Editing an antibody against a Bacillota spore coat protein

The antibody covers a mostly helical face of a spore coat protein from Bacillota, along with a loop near the end of the chain. This surface is largely polar, rich in glutamine, asparagine and threonine, with a few valines and charged residues among them. All the structures and binding effects described here come from computer prediction, and none from measurement at the bench.

Target sequence: MQFTQKEKMYLQDALGQERLCVTKYTNFANQVRDPEVSTLLRNIANREQQHVDTIVNLFQQAGLQVPQQ

Starting antibody Fv: VH: QVQLVQSGGGVVQPRRSLRLSCAASGFTRNSAGMHWVRQAPGKGLEWVAVIFLKSGQTYYADSVKGRFTVSRDNSKNTLYLQMNSLRAEDTSVYYCARGVFELLSDGGGYYFIDTWGQGTLVTVSS VL: QPVLTQPPSASGSPGQRVTISCSGSSSNIGVNNVNWYQQLPGTAPKLLIYSDNNRPSGVPDRFSGSKSGTSASLAISGLQSEDEAVYYCAARPLSQPFAWVFGGGTKLTVL

Folding the sequences together gives this model.
């Protein structure tokens, strides 16, 4: 699996956005009083973490260093 | 089937070094990383380090950072843990373990440890 | 101190159902999926449950996992003498996303 330089830039940007979403939804879930809403926000954060795992795997399978946060 | 066969343990004095080996076979397309996890006698499991198979990227627990180095010899399918400046608290059974990436049913990805070697005891004793 | 908290022991008679709890935080179980590992006496850990509730091939369906909030649970139904082992929960922490944190382990005794 190989990527062009432009494709690497897109994946790096996507990874940064997904990591930010994981953090933001986790923080939102911690601040919300309603336990049902907090649970929904944790589920969203978990799904974003699964996107992170997928993008990280694309870097790893291509033999690329995973960008730092 | 993935098989992980370990060697290289023993008794060693504090501040000395030891290298552990983990011979791997049967990796699959979804094999992504190799981990070291240790277990002090009578205690629980503690993650130590990982190396990713294709990138060679490594990460370490804070307790071992700067003292331990994980590496891999692709020609022999062998994972190594070089342990320097050993301390009594490093006494443990050391396991190597495979990390895999799988797609979940909803299309999301999940990276996890699935297969473990038999373990190798390291005793740091004066 | 283990990052994930498990009861140190559990017990049950053959045929009974036992649950083992695992308590974490928003920065591990609350955002990441949970694995369970079985360690039989004198052996290496073995994957029992991955991604909260999935059984790998060869694991009996009497083992099941669940997650709610920042906690996870392993259930063992139809308890058998061979289930006597130490059970560990595990998850990846946000602070070190390639690392794993483990529970302290629960020693299950079959009476």
């Amino acid at each position: 699996m190989q990527f062009t330089q432009k494709e690497k830039m897109y994946l790096q940007d996507a990874l940064g956005q997904e990591r930010l979403c994981v953090t933001k939804y986790t923080n939102f879930a911690n601040q919300v009083r309603d336990p049902e809403v907090s649970t929904l926000l944790r589920n969203i954060a978990n799904r974003e973490q699964q996107h992170v795992d997928t993008i990280v795997n694309l870097f790893q399978q291509a033999g690329l260093q995973v960008p730092q946060q | 089937q993935v098989q992980l066969v370990q060697s290289g343990g023993g008794v060693v004095q504090p501040r000395r070094s030891l290298r552990l080996s983990c011979a791997a076979s049967g990796f699959t397309r979804n094999s992504a990383g190799m981990h070291w996890v240790r277990q002090a006698p009578g205690k629980g499991l503690e993650w130590v380090a990982v190396i990713f198979l294709k990138s060679g990227q490594t990460y370490y627990a804070d307790s071992v950072k700067g003292r331990f180095t994980v590496s891999r010899d692709n020609s022999k399918n062998t994972l190594y843990l070089q342990m320097n400046s050993l301390r009594a608290e490093d006494t443990s059974v050391y396991y190597c373990a495979r990390g895999v990436f799988e797609l979940l049913s909803d299309g999301g990805g999940y990276y996890f440890i699935d297969t473990w070697g038999q373990g190798t005891l390291v005793t740091v004793s004066s | 101190q283990p990052v994930l908290t498990q009861p140190p022991s559990a017990s049950g008679s053959p045929g009974q159902r036992v649950t083992i709890s695992c308590s974490g935080s928003s920065s591990n179980i609350g955002v990441n999926n949970v694995n369970w590992y079985q360690q039989l006496p004198g052996t290496a850990p073995k994957l029992l449950i991955y991604s909260d509730n999935n059984r790998p091939s060869g694991v009996p369906d009497r083992f099941s996992g669940s997650k709610s909030g920042t906690s996870a649970s392993l259930a063992i139904s139809g308890l058998q003498s061979e289930d006597e082992a130490v059970y560990y929960c595990a998850a990846r922490p946000l602070s070190q996303p390639f690392a794993w944190v483990f529970g302290g382990g629960t020693k299950l005794t079959v009476l």

Binder residues are marked HC for the heavy chain or LC for the light chain, and unmarked residues belong to the target. Numbering is sequential along each chain. Each mutant is built on, and compared with, the best design so far, called the incumbent.

At the start, CDR-H3 lies along the target helix from R47 to N57, while CDR-H2 covers Q60 to V66. CDR-L1 reaches N30, A45, N46 and Q49. From CDR-L3, LC R92 forms a salt bridge with D53 and LC F98 rests against V56.

HC L53P is predicted to bind better and becomes the incumbent. Neither leucine nor proline makes lasting contact with the target from this CDR-H2 position, so the changes appear elsewhere. The HC S31 backbone gains a hydrogen bond to Q61, and HC Y111 settles against D53 and bonds to the N57 backbone. Proline restricts backbone motion and may steady the loop in a shape that helps its neighbors.

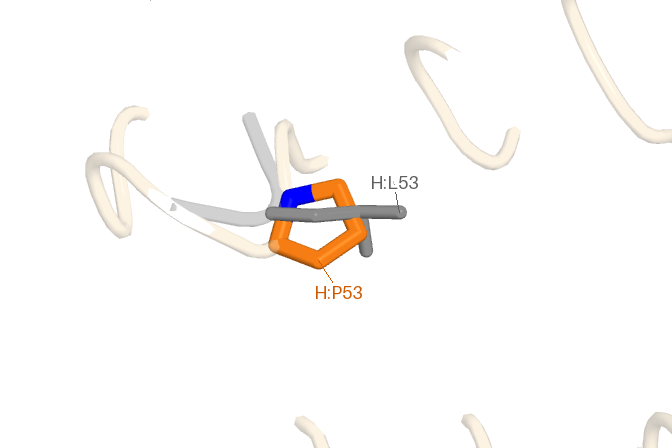
HC L53P, with the old side chain gray and the new one orange; target residues, blue in these close-ups, are too distant to appear. In every panel, a dashed line is a polar contact in that particular model; the text goes by what most predictions agree on, which may be fewer bonds.

HC G109Y is predicted to bind worse, so the incumbent stays. This CDR-H3 glycine uses its backbone to hydrogen bond with T54 and the backbone of Q50. Tyrosine keeps a bond to Q50, leans on T54 and adds a bond to N57, but its backbone bond to T54 disappears. HC F101 and HC G107 also lose T54, and HC Y111 loses its packing against D53. The ring probably crowds a loop that needs to lie close to the helix.

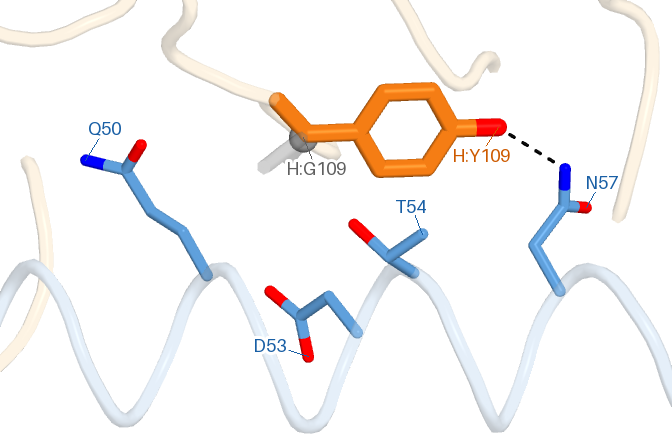
HC G109Y beside target Q50, D53, T54 and N57.

With HC K54N, predicted binding is far worse. The CDR-H2 lysine both lies against Q61 and hydrogen bonds to it. Asparagine can also form hydrogen bonds, but it is shorter and uncharged, and may lack the reach. The mutant cannot be placed reliably on the target, so that explanation is an inference from the incumbent alone.

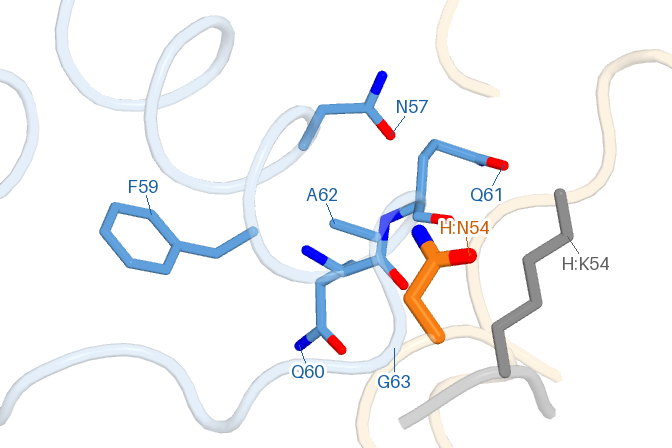
HC K54N overlaid on the incumbent's pose, near target Q60, Q61 and G63.

HC N30S/F52L/Y110F with LC N32F is predicted to bind better, and all four edits are carried forward. In CDR-L1, LC N32 only grazes N46 and Q49, whereas phenylalanine sits firmly against Q49. A flat ring is a plausible partner for a glutamine's flat amide. HC L52 has a lighter hold on Q60 than the phenylalanine it replaces, HC F110 remains marginal near D53, and HC position 30 stays clear of the target.

Around them, the contacts shift. HC K54 now bonds to the backbone of Q61 and lies against G63. The HC A32 backbone gains a bond to Q60, while HC S31 and HC S55 lose theirs to Q61 and Q60, respectively. This comparison alone cannot divide the credit among the edits.

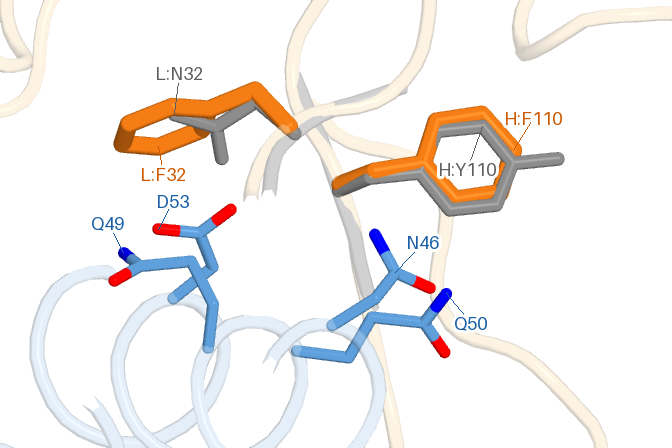
LC N32F and HC Y110F with target N46, Q49, Q50 and D53.

HC F101L/L104V/Y111I, all in CDR-H3, is predicted to bind far worse. HC L101 keeps D53 and N57 but gives up the phenylalanine's contact with T54. HC I111 retains only D53, losing the tyrosine's packing against Q60 and its hydrogen bonds to Q60 and the N57 backbone. The HC A32 bond to Q60 also goes, while HC position 104 still just brushes Q50. Removing two rings and a hydroxyl is the likely cost, though no edit is tested alone.

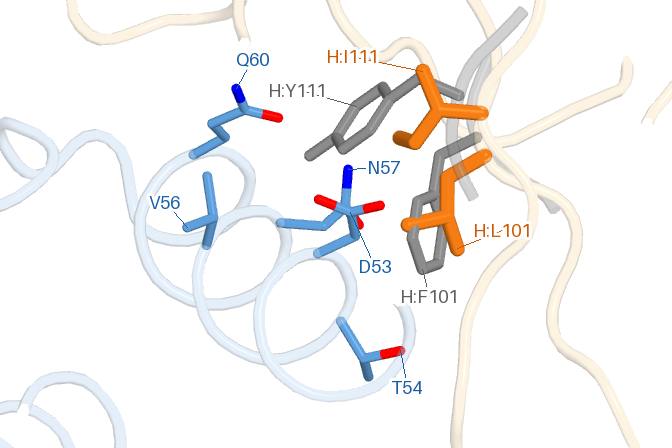
HC Y111I and HC F101L with target D53, T54, V56, N57 and Q60.

For LC F32L, the prediction is far worse binding. Leucine still rests against Q49, and the only contact lost is between LC T70 and R42, which hardly explains so large a drop. A hydrophobic side chain is apparently not enough here, and the ring's breadth or flatness may matter.

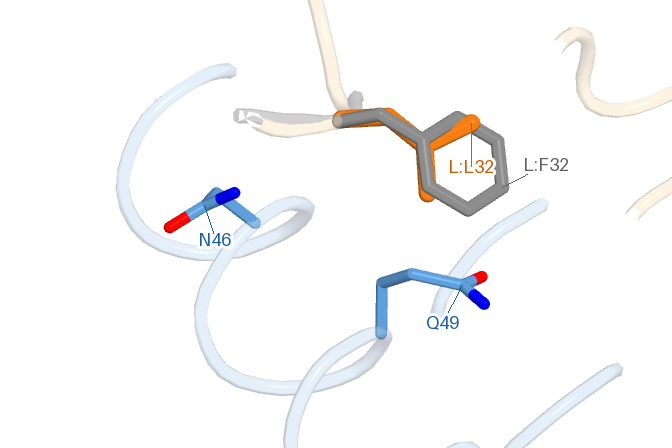
LC F32L next to target N46 and Q49.

LC F32N is predicted to bind far worse. It restores the starting asparagine in place of the ring against Q49, and no dependable complex emerges. Because this reversion changes nothing else, it shows that the incumbent relies on LC F32 in the predictions. Neither a small polar residue nor leucine stands in for it.

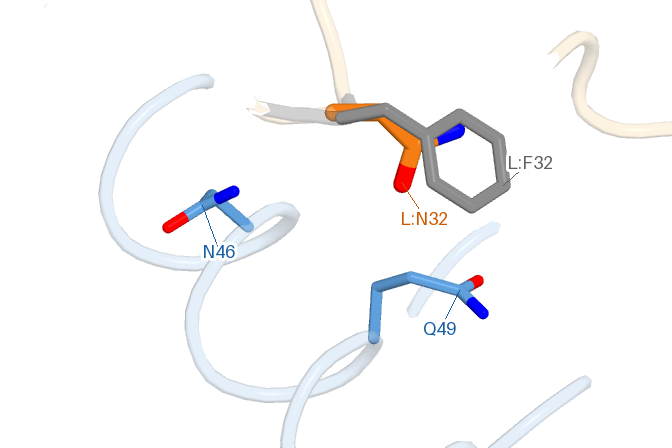
LC F32N overlaid on the incumbent's pose, beside target N46 and Q49.

HC Q57H/G109H/F110V with LC F32L is also predicted to bind far worse. The mutant's placement is uncertain, so only the old contacts can guide us. HC Q57 lies along Q65 and V66, bonding to the former and to the backbone of the latter. HC G109 sits tight against Q50 and T54, and HC F110 is peripheral. LC F32L is costly by itself, so this result says little about the other edits.

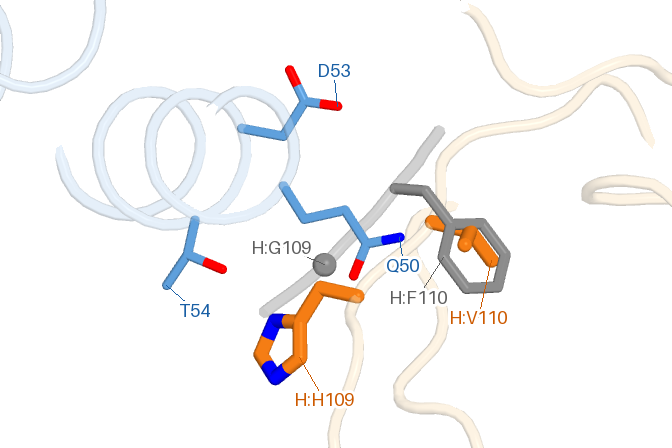
HC G109H and HC F110V overlaid on the incumbent's pose, with target Q50, D53 and T54.

Predicted binding is worse for LC G30S. Glycine and serine both merely skim R42, so the contacts do not account for the result. Glycine allows backbone angles that other residues disfavor, which may matter just ahead of LC V31 and LC F32.

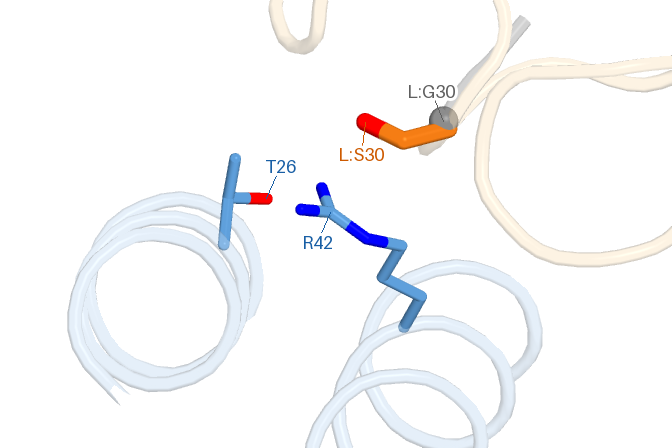
LC G30S near target T26 and R42.

HC F101Y/G108D with LC S26Y/F98V is predicted to bind far worse, and its position on the target is unresolved. The edits add a hydroxyl to the ring covering D53, T54 and N57, and shrink the side chain resting on V56 and V66. They also put a charge where HC G108 skirts Q50, H51 and T54, and bulk where LC S26 approaches T26, N30 and R42. Any of these could contribute.

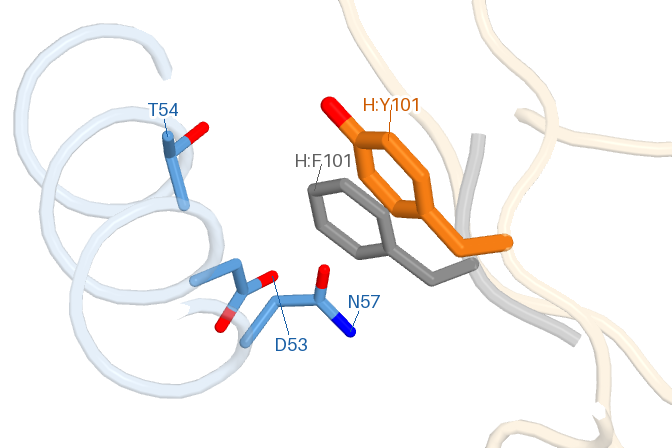
HC F101Y overlaid on the incumbent's pose, against target D53, T54 and N57.

HC G109Y with LC G30A/R92Y gives far worse predicted binding, with no trustworthy complex to inspect. HC G109Y is already unfavorable alone, and LC G30A replaces another glycine, the one near R42. Tyrosine at LC position 92 lacks the positive charge for the salt bridge with D53. That loss plausibly adds to the damage, but its share is unknown.

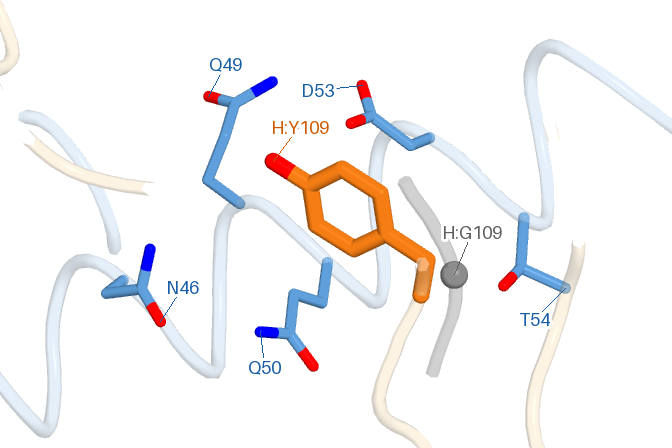
HC G109Y overlaid on the incumbent's pose, with target Q50, D53 and T54 among its neighbors.

HC R29F/G99Q with LC N54D is predicted to bind better and takes over as the incumbent. These positions, in CDR-H1, CDR-H3 and CDR-L2, have no persistent target contact before or after. HC S31 regains its backbone bond to Q61, while HC A32 loses its bond to Q60 and HC Y111 no longer packs against that residue. The contacts leave the gain unexplained. Loop shape or the binder's more negative charge might be involved.

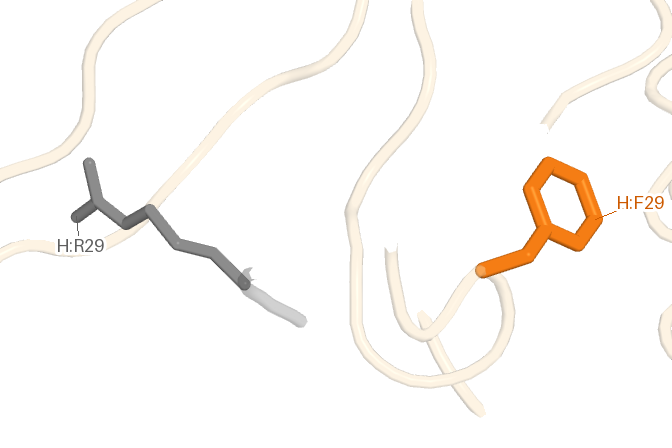
HC R29F, with the earlier binder overlaid on the mutant's pose and no target residue near enough to draw.

HC G107P/G109Y with LC S26Y/R92P is predicted to bind far worse, and the binder finds no clear placement. Both glycines donate or accept backbone hydrogen bonds with T54 in the incumbent, and a rigid proline and a bulky tyrosine could disrupt that close approach. The mutant also removes the arginine paired with D53 and enlarges LC position 26 at the rim. These effects cannot be separated.

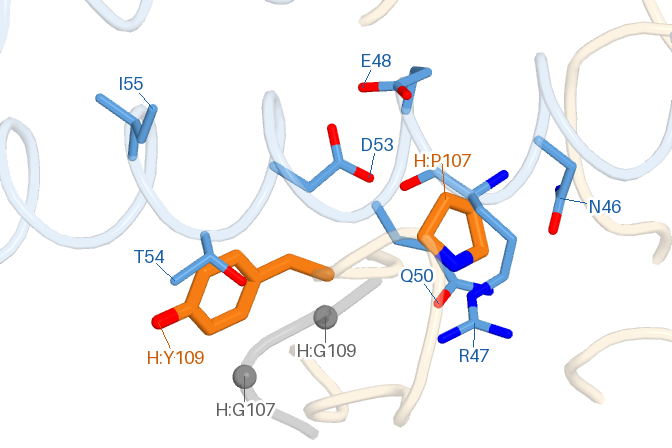
HC G109Y and HC G107P overlaid on the incumbent's pose, along target Q50, D53 and T54.

With HC S31G/L103I/G109R/F110I, binding is predicted to be far worse and the arrangement is uncertain. HC S31 bonds to Q61 through its backbone, which glycine could in principle still do. HC L103 and HC F110 make only glancing contact with T54 and D53. A long arginine at HC position 109 is a natural suspect, given the tyrosine result there, but it is not isolated.

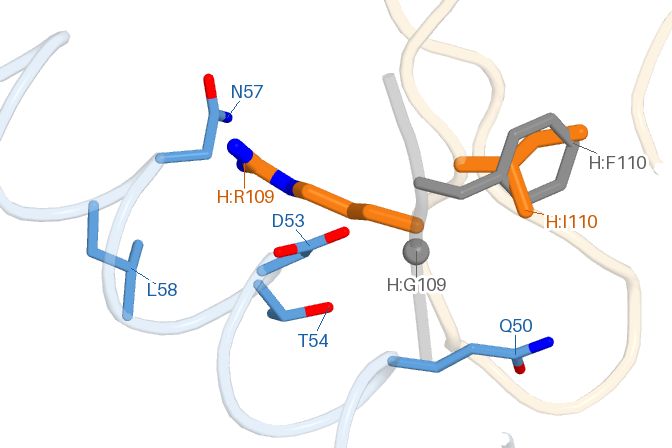
HC G109R and HC F110I overlaid on the incumbent's pose, near target Q50, D53, T54 and N57.

HC L52V/P53R/L103M with LC P97F is predicted to bind far worse, without a credible complex. HC P53, which by now rests against Q60, gives way to a flexible, charged residue. The other old side chains lightly touch the target: HC L52 at Q60 and V66, HC L103 at T54, and LC P97 at Q69. Losing two prolines may loosen CDR-H2 and CDR-L3.

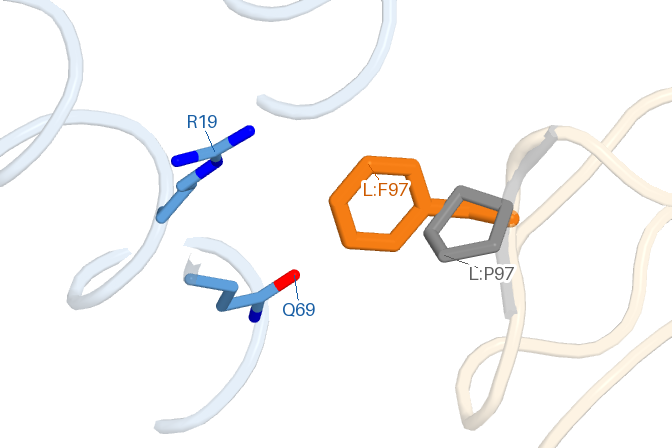
LC P97F overlaid on the incumbent's pose, near target R19 and Q69.

The prediction for HC L104W/F110P with LC S26T is far worse binding, again without a settled placement. The original residues only brush the target, HC L104 at Q50, HC F110 at D53 and LC S26 around N30, so lost contacts explain little. Tryptophan may be too large, or proline may distort the backbone between HC G109 and HC Y111, both of which bond to the helix.

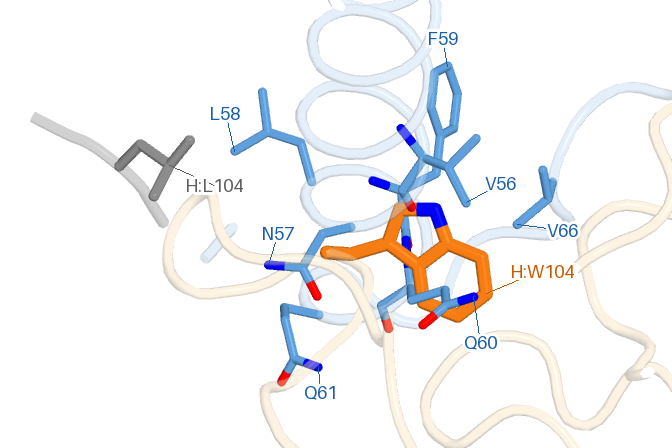
HC L104W overlaid on the incumbent's pose, with target V56, N57, Q60 and Q61 nearby.

HC L52R/Y59L/G107A is predicted to bind far worse, and no reliable structure results. Leucine cannot reproduce the hydrogen bond from HC Y59 to Q68. Arginine brings length and charge near Q60 and V66, and alanine adds a methyl group where the HC G107 backbone meets T54. Which matters most remains open.

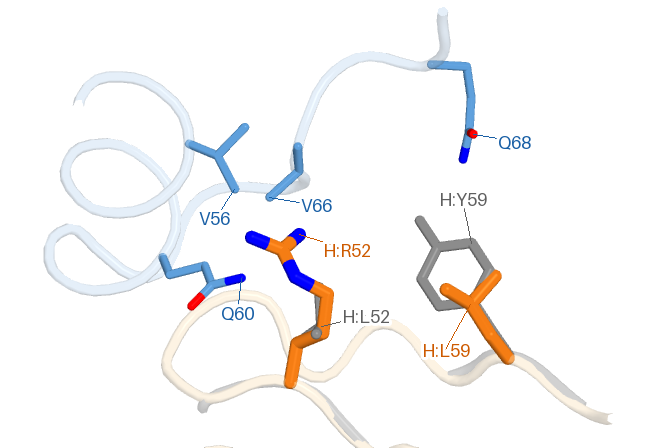
HC L52R and HC Y59L overlaid on the incumbent's pose, with target V56, Q60, V66 and Q68.

The best design overall is therefore the incumbent carrying HC R29F/N30S/F52L/L53P/G99Q/Y110F and LC N32F/N54D. It is predicted to bind far better than the start, and its interface is modelled with confidence.

Final antibody Fv: VH: QVQLVQSGGGVVQPRRSLRLSCAASGFTFSSAGMHWVRQAPGKGLEWVAVILPKSGQTYYADSVKGRFTVSRDNSKNTLYLQMNSLRAEDTSVYYCARQVFELLSDGGGFYFIDTWGQGTLVTVSS VL: QPVLTQPPSASGSPGQRVTISCSGSSSNIGVFNVNWYQQLPGTAPKLLIYSDNDRPSGVPDRFSGSKSGTSASLAISGLQSEDEAVYYCAARPLSQPFAWVFGGGTKLTVL

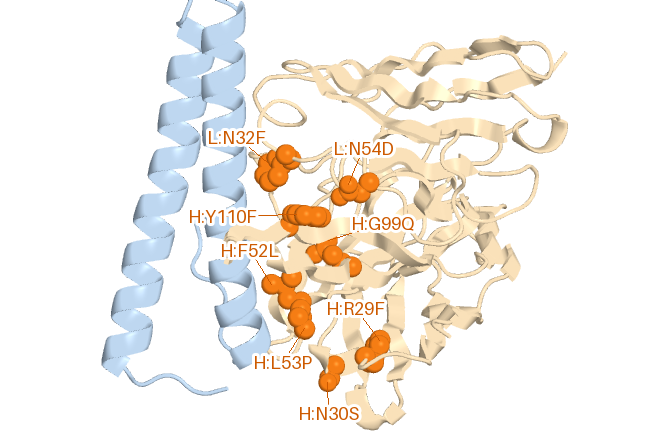
The final complex, with the target pale blue, the binder pale orange and the side chains that differ from the start as orange spheres.

On this target, the predictions favor a binder that lies close to the helix and covers its polar side chains with rings. Single edits give the clearest support for phenylalanine at LC 32 against Q49, glycine at HC 109 against Q50 and T54, lysine at HC 54 reaching Q61, proline at HC 53 and glycine at LC 30.

Other features are supported only by contacts and combined edits. These include the aromatic HC F101 over D53, T54 and N57, HC Y111 bonding to N57 and Q60, and LC F98 on V56 and V66. The small HC G107 meets T54, and the positive LC R92 pairs with D53. At the edges, the polar HC Q57, HC Y59 and LC N33 bond to V66, Q68 and N46, respectively.

The predictions disfavor adding bulk at the CDR-H3 glycines, replacing interface rings with smaller aliphatic side chains, and shortening the lysine at Q61. They leave room for edits away from the target, provided the close fit along the helix survives.